The target is glycine cleavage system protein H from Victivallis vadensis.

Target sequence: MKLYCKEHLWLERRGNDWLLGLTDYAIAMLGEIIWLEFSNSLDCEQGTAIVTLESSKIAWEIVSPVTAEVIEWNPRLQDDPGLLNRSPEQQGWFCRLRNVQPDPSVWMPCEAYLNYTEGL

Starting minibinder: PPPAFTREEARAVVATGDPERIERFGEAVVAAAKRIRGLDEVLAALIKYLYRFRHRSPEIKEAAKRLFEPLRAAHRELLAQDPEAQELRRRL

Backbone model:
């Protein structure tokens, strides 16, 4: 099960855990990623900064869309920020989370997200 | 005419593995970005190459650690003044 929010983040269920990442749409707008920094915290609170991204075009501080325990930060992405450009919705996940309860007023299925981005 | 800073020069300087040349080049680009427009691409390229190659040797890693903050600050200052970058941010 994969969910999306208006801030262009996705959540994908993996057993009892969830992966969090950035959508193809957002990466296409950002362009080439030149810098990536995780907070590396053991938990995240909704609204607190978790990832700093810089591209050739913009700098963006991503805040957590959820409150959750962080089980793992993606070490491949830390070593290779370009992985976000090549595989944003598969290999380019930011972190693996536990204890996520997606709010259905915030999180939407893929078709709803595609409709949302078409109106931008 | 002032020295031309290019993406190719940034790559070549980082590839030397010479921390003093890398640091002098990075400092020169940061200083030039205060006076000259159009260096956002060179700054971005230098940040990218340093990030990619930072683990090639301890000397490069240390030079990169000293350079990342000033390079990123200079790059962000140029982007903050760029209407195209501001428009992209609004679309996100």
């Amino acid at each position: 099960m994969k969910l999306y929010c208006k801030e262009h983040l996705w959540l994908e269920r993996r057993g009892n855990d969830w992966l969090l990442g950035l959508t193809d749409y957002a990466i296409a707008m950002l362009g080439e990623i030149i810098w990536l920094e995780f907070s590396n915290s053991l938990d995240c609170e909704q609204g607190t900064a978790i990832v700093t991204l810089e591209s050739s075009k913009i700098a963006w501080e991503i805040v957590s869309p959820v409150t959750a325990e962080v089980i793992e930060w993606n070490p491949r992405l830390q070593d290779d920020p370009g992985l976000l450009n090549r595989s944003p919705e598969q290999q380019g996940w930011f972190c693996r989370l536990r204890n996520v309860q997606p709010d259905p007023s915030v999180w939407m299925p893929c078709e709803a997200y595609l409709n949302y981005t078409e109106g931008l | 005419p002032p020295p031309a800073f290019t993406r190719e020069e940034a790559r070549a300087v980082v590839a030397t593995g010479d921390p003093e040349r890398i640091e002098r080049f990075g400092e020169a680009v940061v200083a030039a970005a205060k006076r000259i427009r159009g260096l956002d691409e060179v700054l971005a390229a230098l940040i990218k190459y340093l990030y990619r190659f930072r683990h090639r040797s301890p000397e490069i890693k240390e030079a990169a650690k000293r350079l990342f903050e000033p390079l990123r600050a200079a790059h962000r200052e140029l982007l903050a003044q760029d209407p195209e970058a501001q428009e992209l941010r609004r679309r996100l």

All structures and binding effects described here are computed predictions, not laboratory measurements.

The first mutant changes Ala15 to Glu in the binder's helix 1, and it scores above the starting design. Neither side chain makes lasting contact with the target, so the interface doesn't explain the gain. This design becomes the incumbent, the best so far and the base for the next substitution.

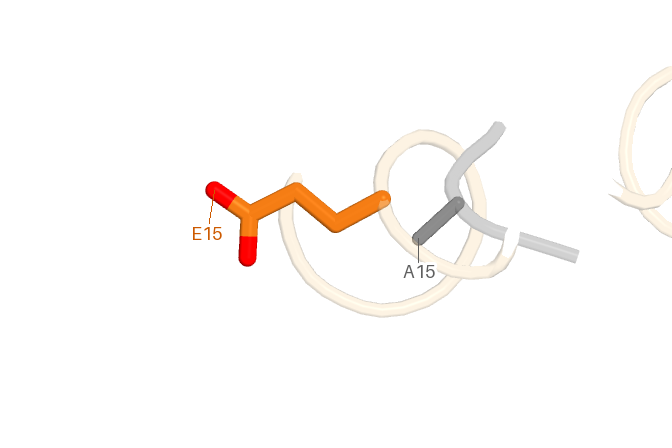
Ala15 to Glu, with the old side chain in gray and the new one in orange; target residues, blue in the close-ups, are too distant to appear here. In every panel, a dashed line is a polar contact in that particular model; the text goes by what most predictions agree on, which may be fewer bonds.

Next come Leu79 to Gln in helix 4 and Glu84 to Tyr in helix 5, and computed binding goes down. Leu79 rests against the target's Lys57 and Ile58. Gln keeps those contacts and adds hydrogen bonds to the target backbone at Ser55 and Lys57. Tyr84 packs against and hydrogen-bonds to Lys57, which Glu84 only grazes. The new bonds may not repay the cost of taking polar groups out of water, though neither substitution can be blamed individually. Both are dropped.

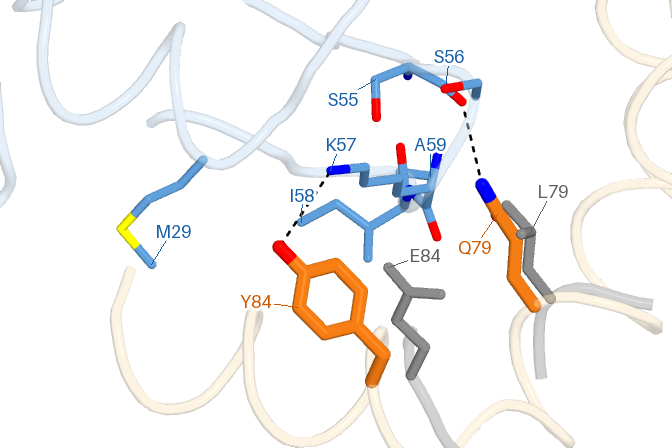
Leu79 to Gln and Glu84 to Tyr, with the target's Met29 and Ser55 through Ala59.

Pairing Thr16 to Ser in helix 1 with His75 to Lys in helix 4 is expected to enhance affinity. Position 16 stays clear of the target either way. His75 simply leans on the target's Ser56, whereas Lys keeps that contact, forms a salt bridge with the target's Glu54 and hydrogen-bonds to the backbone of Ser55. A flexible, positive side chain beside an acidic residue is the likelier source of the gain, although it isn't tested alone.

Elsewhere, the binder's Asp40 pairs with the target's Lys57, and the binder's Arg54 reaches the target backbone at Gln78. The binder's Arg76 gives up its salt bridge to Glu54, and its Ala44 and Lys48 lose some packing. Both substitutions carry forward.

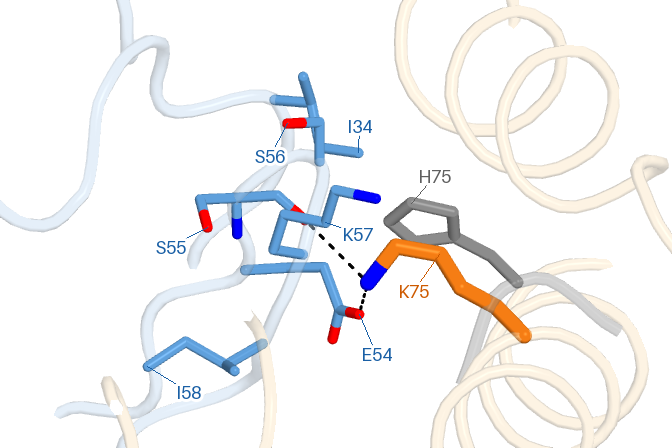
His75 to Lys, with the target's Ile34 and Glu54 through Ile58.

With Leu79 to Glu, the design ranks far worse than the incumbent. Glu still lies against the target's Lys57, as Leu does, and also touches Ile58, but it brings a negative charge close to the target's Glu54. Repulsion is a plausible cause, along with the loss of a hydrophobic side chain. The recently gained contacts of the binder's Asp40 and Arg54 also disappear, and its Ile47 comes off the target's Trp35. Leu79 stays.

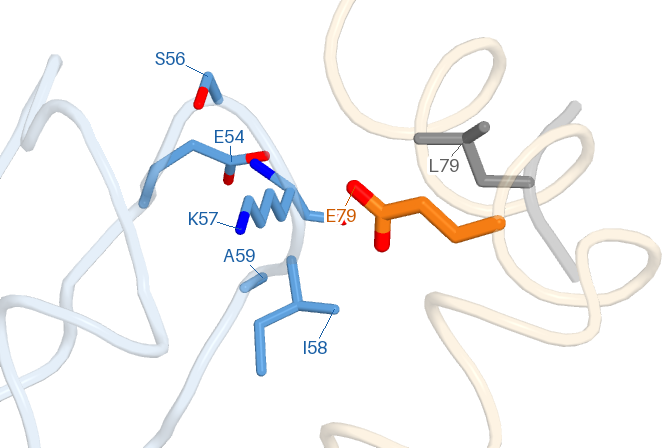
Leu79 to Glu, beside the target's Glu54, Lys57 and Ile58.

Changing Tyr51 to Gly in helix 3 sends computed binding sharply down. The tyrosine ring packs against the target's Trp35 and Pro81, while the residue hydrogen-bonds to the backbone of Leu36 and to both backbone and side chain of Gln78. Gly does none of this, and the binder's Arg54 loses its hold on Gln78 too. The site appears to need tyrosine's combination of a broad ring and a polar tip, and Gly may also loosen the helix. The incumbent stands.

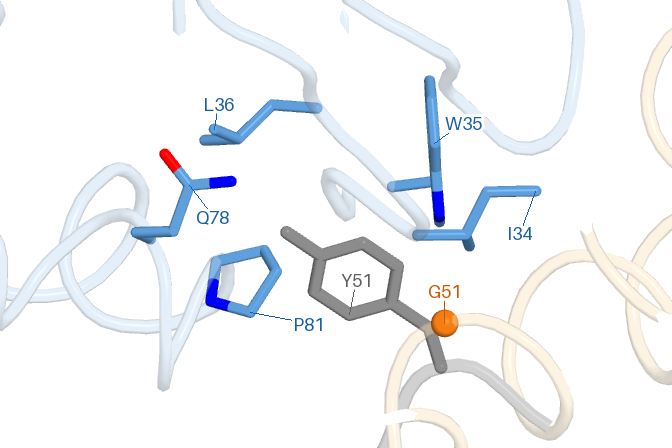
Tyr51 to Gly, with the target's Ile34, Trp35, Leu36, Gln78 and Pro81.

A mutant combining Arg54 to Glu in helix 3 with Phe68 to Tyr in helix 4 scores far below the incumbent. Either ring at position 68 sits against the target's Trp35. The visible difference is at binder position 54, where Arg donates a hydrogen bond to the backbone of the target's Gln78 and Glu has no stable contact. That points toward the charge reversal, but this pair alone can't separate the effects. The mutant is discarded.

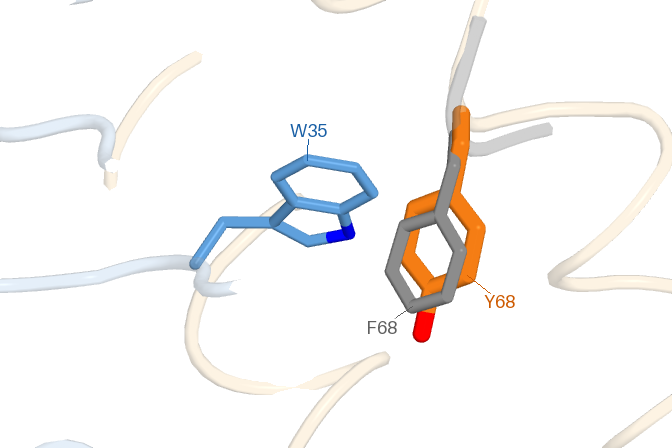
Phe68 to Tyr from the double mutant, next to the target's Trp35.

Phe68 to Tyr on its own is more likely to bind than the incumbent, by the model, and it is kept. The ring still packs against the target's Trp35 and the hydroxyl gains no steady partner on the target, so the contacts leave the improvement unexplained. The result does implicate Arg54 to Glu in the previous drop. A carboxylate cannot replace arginine as a hydrogen bond donor, and it may be unwelcome near the target's Asp79.

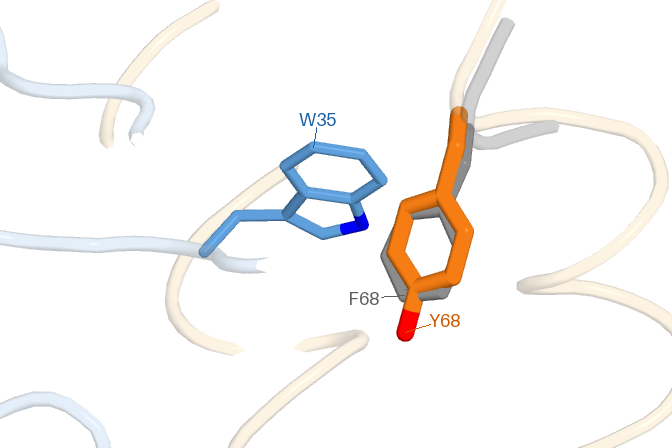
Phe68 to Tyr as a single substitution, next to the target's Trp35.

Leu79 to Glu returns, now on the Tyr68 background, and is expected to reduce affinity. The side chain shifts from the target's Lys57 to Ile58 and again puts its charge near the target's Glu54. The binder's Arg72 stops packing against Glu54, and its Glu84 against Lys57. A new salt bridge from the binder's Arg54 to the target's Asp79 apparently doesn't compensate, and Leu is retained.

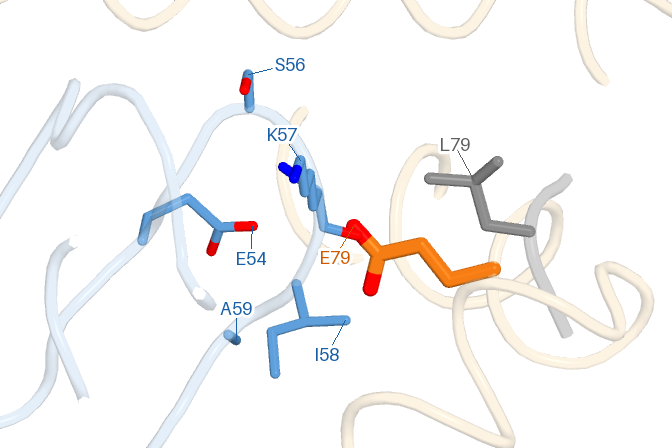
Leu79 to Glu on the Tyr68 background, with the target's Glu54 and Ser56 through Ala59.

After Phe53 to Gly in helix 3, computed binding is essentially unchanged. Neither residue engages the target, which probably explains why removing a ring is tolerated here when it is so costly at position 51. Neighbouring binder residues gain polar contacts, Tyr51 with the target's Gln78, Arg52 with its Glu32 and Arg54 with its Asp79, but no net benefit follows. The incumbent keeps Phe53.

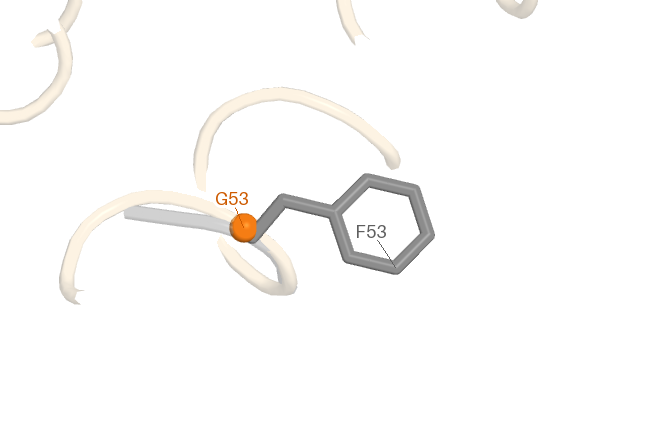
Phe53 to Gly, with no target residue near enough to be shown.

Ile36 to Gly, in a binder loop, together with Leu79 to Glu ranks worse. Position 36 has no persistent target contact before or after. Glu79 repeats its pattern, leaving the target's Lys57 for Ile58 and sitting near the like charge of Glu54, while the binder's Arg72 and Glu84 lose the same packing as before. The earlier single mutants suggest that Glu79 is enough to explain the decline, and the effect of Gly36 remains unknown. Neither is adopted.

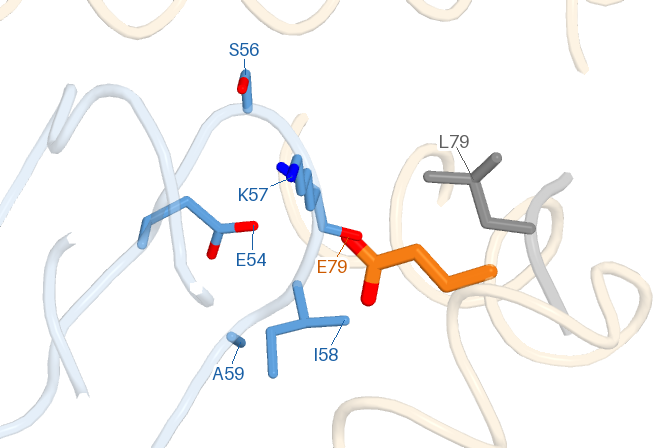
Leu79 to Glu from the mutant that also carries Gly36, with the target's Glu54, Lys57 and Ile58.

With Pro1 to Ser at the binder's N terminus and Arg7 to Glu in helix 1, computed binding goes up. Neither position holds a contact with the target in either design. An indirect effect on the helix or on overall charge is conceivable, but the contacts give no answer, and the credit can't be divided. Both substitutions join the incumbent.

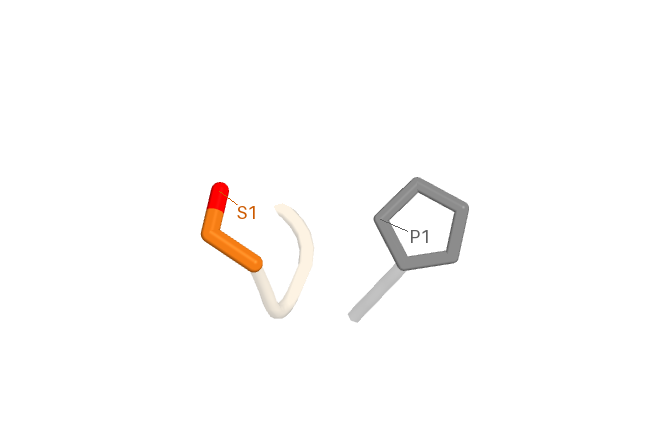
Pro1 to Ser, with the previous binder overlaid on the new pose and no target residue in range.

Tyr68 to Met plus Leu79 to Asn, both in helix 4, makes the design less likely to bind, by the model. Met maintains contact with the target's Trp35, though without an aromatic face. Asn trades leucine's packing against the target's Lys57 for a hydrogen bond to that residue's backbone. The binder's Arg54 and Arg91 also lose their hydrogen bonds to the target's Gln78 and Tyr25, respectively. Either substitution could be responsible, although the result fits a hydrophobic preference at position 79. Both are left behind.

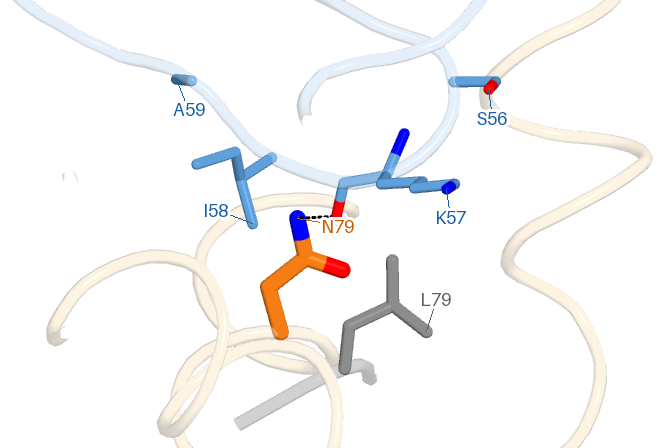
Leu79 to Asn, with the target's Ser56, Lys57, Ile58 and Ala59.

The Lys75 to Tyr mutant scores below the incumbent. Tyr reaches the target's Ile34 and hydrogen-bonds to the backbone of Ser55 and Ser56, but it gives up lysine's salt bridge with Glu54 and its packing against Ser56. Among other shifts, the binder's Leu79 comes away from the target's Lys57. A neutral ring seems a poor exchange for a positive charge here, and Lys75 remains.

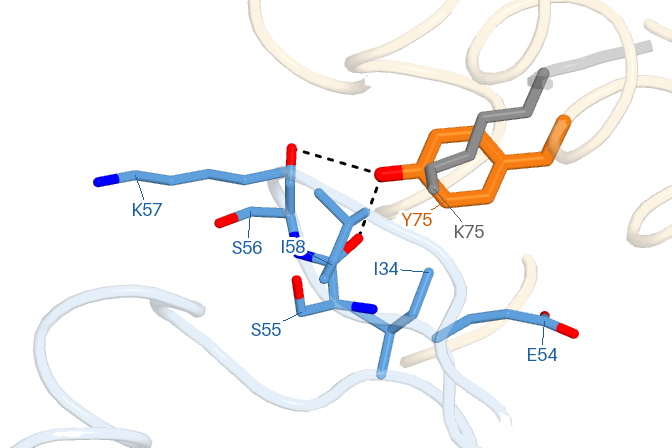
Lys75 to Tyr, with the target's Ile34, Glu54, Ser55 and Ser56.

Changing Lys75 to Arg is expected to reduce affinity as well. Arg preserves the salt bridge to the target's Glu54 and the backbone bond to Ser55, so charge alone is not sufficient. It hydrogen-bonds to the backbone of Ser56 instead of packing against that residue. Meanwhile the binder's Leu79 moves from the target's Lys57 to Ile58, and the binder's Arg54 switches from the target's Gln78 to Asp79. The bulkier guanidinium group may fit this target loop less well than lysine's small amine, and it is not kept.

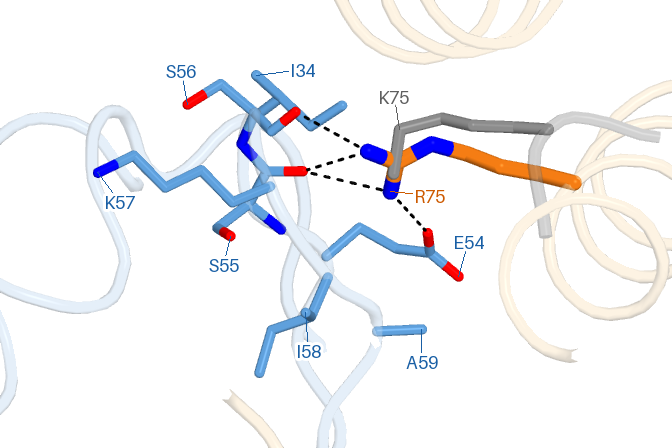
Lys75 to Arg, with the target's Ile34 and Glu54 through Ala59.

For Ala44 to Tyr in helix 3, computed binding goes down steeply. Ala sits against the target's Ser56, and Tyr touches both Ser56 and Ile34, so no lost contact accounts for the drop. One reasonable inference is that the helix runs too close to the target here to take a large ring comfortably. Ala44 is retained.

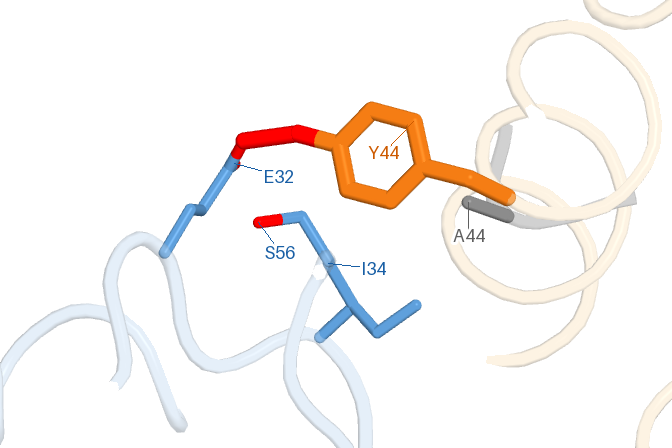
Ala44 to Tyr, with the target's Glu32, Ile34 and Ser56.

Arg72 to Ser in helix 4 ranks worse than the incumbent. Arg lies along the target's Trp35 and Glu54 and forms a salt bridge with the latter, while Ser manages only a hydrogen bond to Glu54. The binder's Ile47, Tyr51 and Ala64 pick up some packing, but that apparently doesn't replace arginine's reach and charge. Arg72 stays.

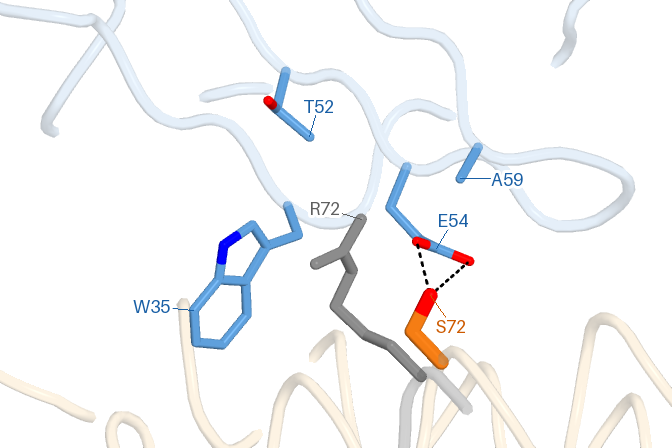
Arg72 to Ser, with the target's Trp35, Thr52, Glu54 and Ala59.

The best design overall is therefore the incumbent carrying Pro1 to Ser, Arg7 to Glu, Ala15 to Glu, Thr16 to Ser, Phe68 to Tyr and His75 to Lys. It ranks far better than the starting design, and its interface is predicted with confidence.

Final sequence: SPPAFTEEEARAVVESGDPERIERFGEAVVAAAKRIRGLDEVLAALIKYLYRFRHRSPEIKEAAKRLYEPLRAAKRELLAQDPEAQELRRRL

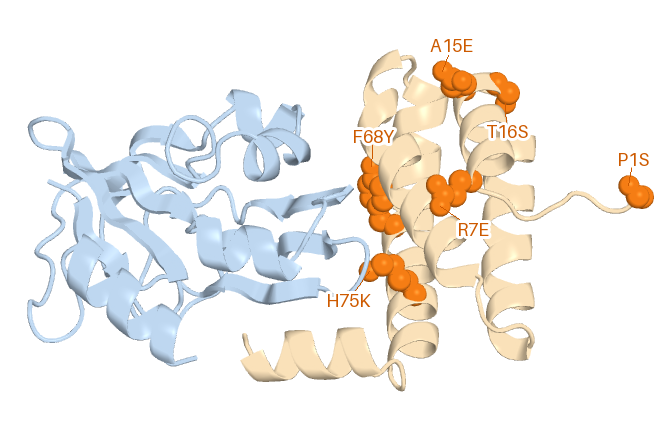
The whole final complex, with the target in pale blue, the binder in pale orange and the side chains that differ from the start as orange spheres.

Against this target, the predictions favor a binder that covers Trp35 with aromatic and aliphatic side chains and meets Glu54 with positive charge. Around the target's Trp35, that means Tyr at binder position 51, Tyr in preference to Phe at 68, and Ile47 alongside. Facing the target's Glu54, it means Arg at 72 and Lys at 75, the only residue tried there that combines the salt bridge with packing against Ser56. Binder position 54 favors Arg over Glu, 44 favors small Ala over Tyr, and 79 does best with hydrophobic Leu against the target's Lys57.

The modelled interface also includes salt bridges from the binder's Lys48 and Glu84 to the target's Glu32 and Lys57, respectively. The binder's Leu88, Arg89, Arg91 and Leu92 cover a patch that includes the target's Met29, Leu30, Ile58 and Trp60. None of these positions is varied alone, so their individual importance is uncertain.

The predictions disfavor an acidic residue at binder position 54 or 79, a large ring at 44, and cutting back Tyr51 or Arg72. They also give no reliable reward for extra hydrogen bonds, particularly when those replace packing or a well-placed salt bridge.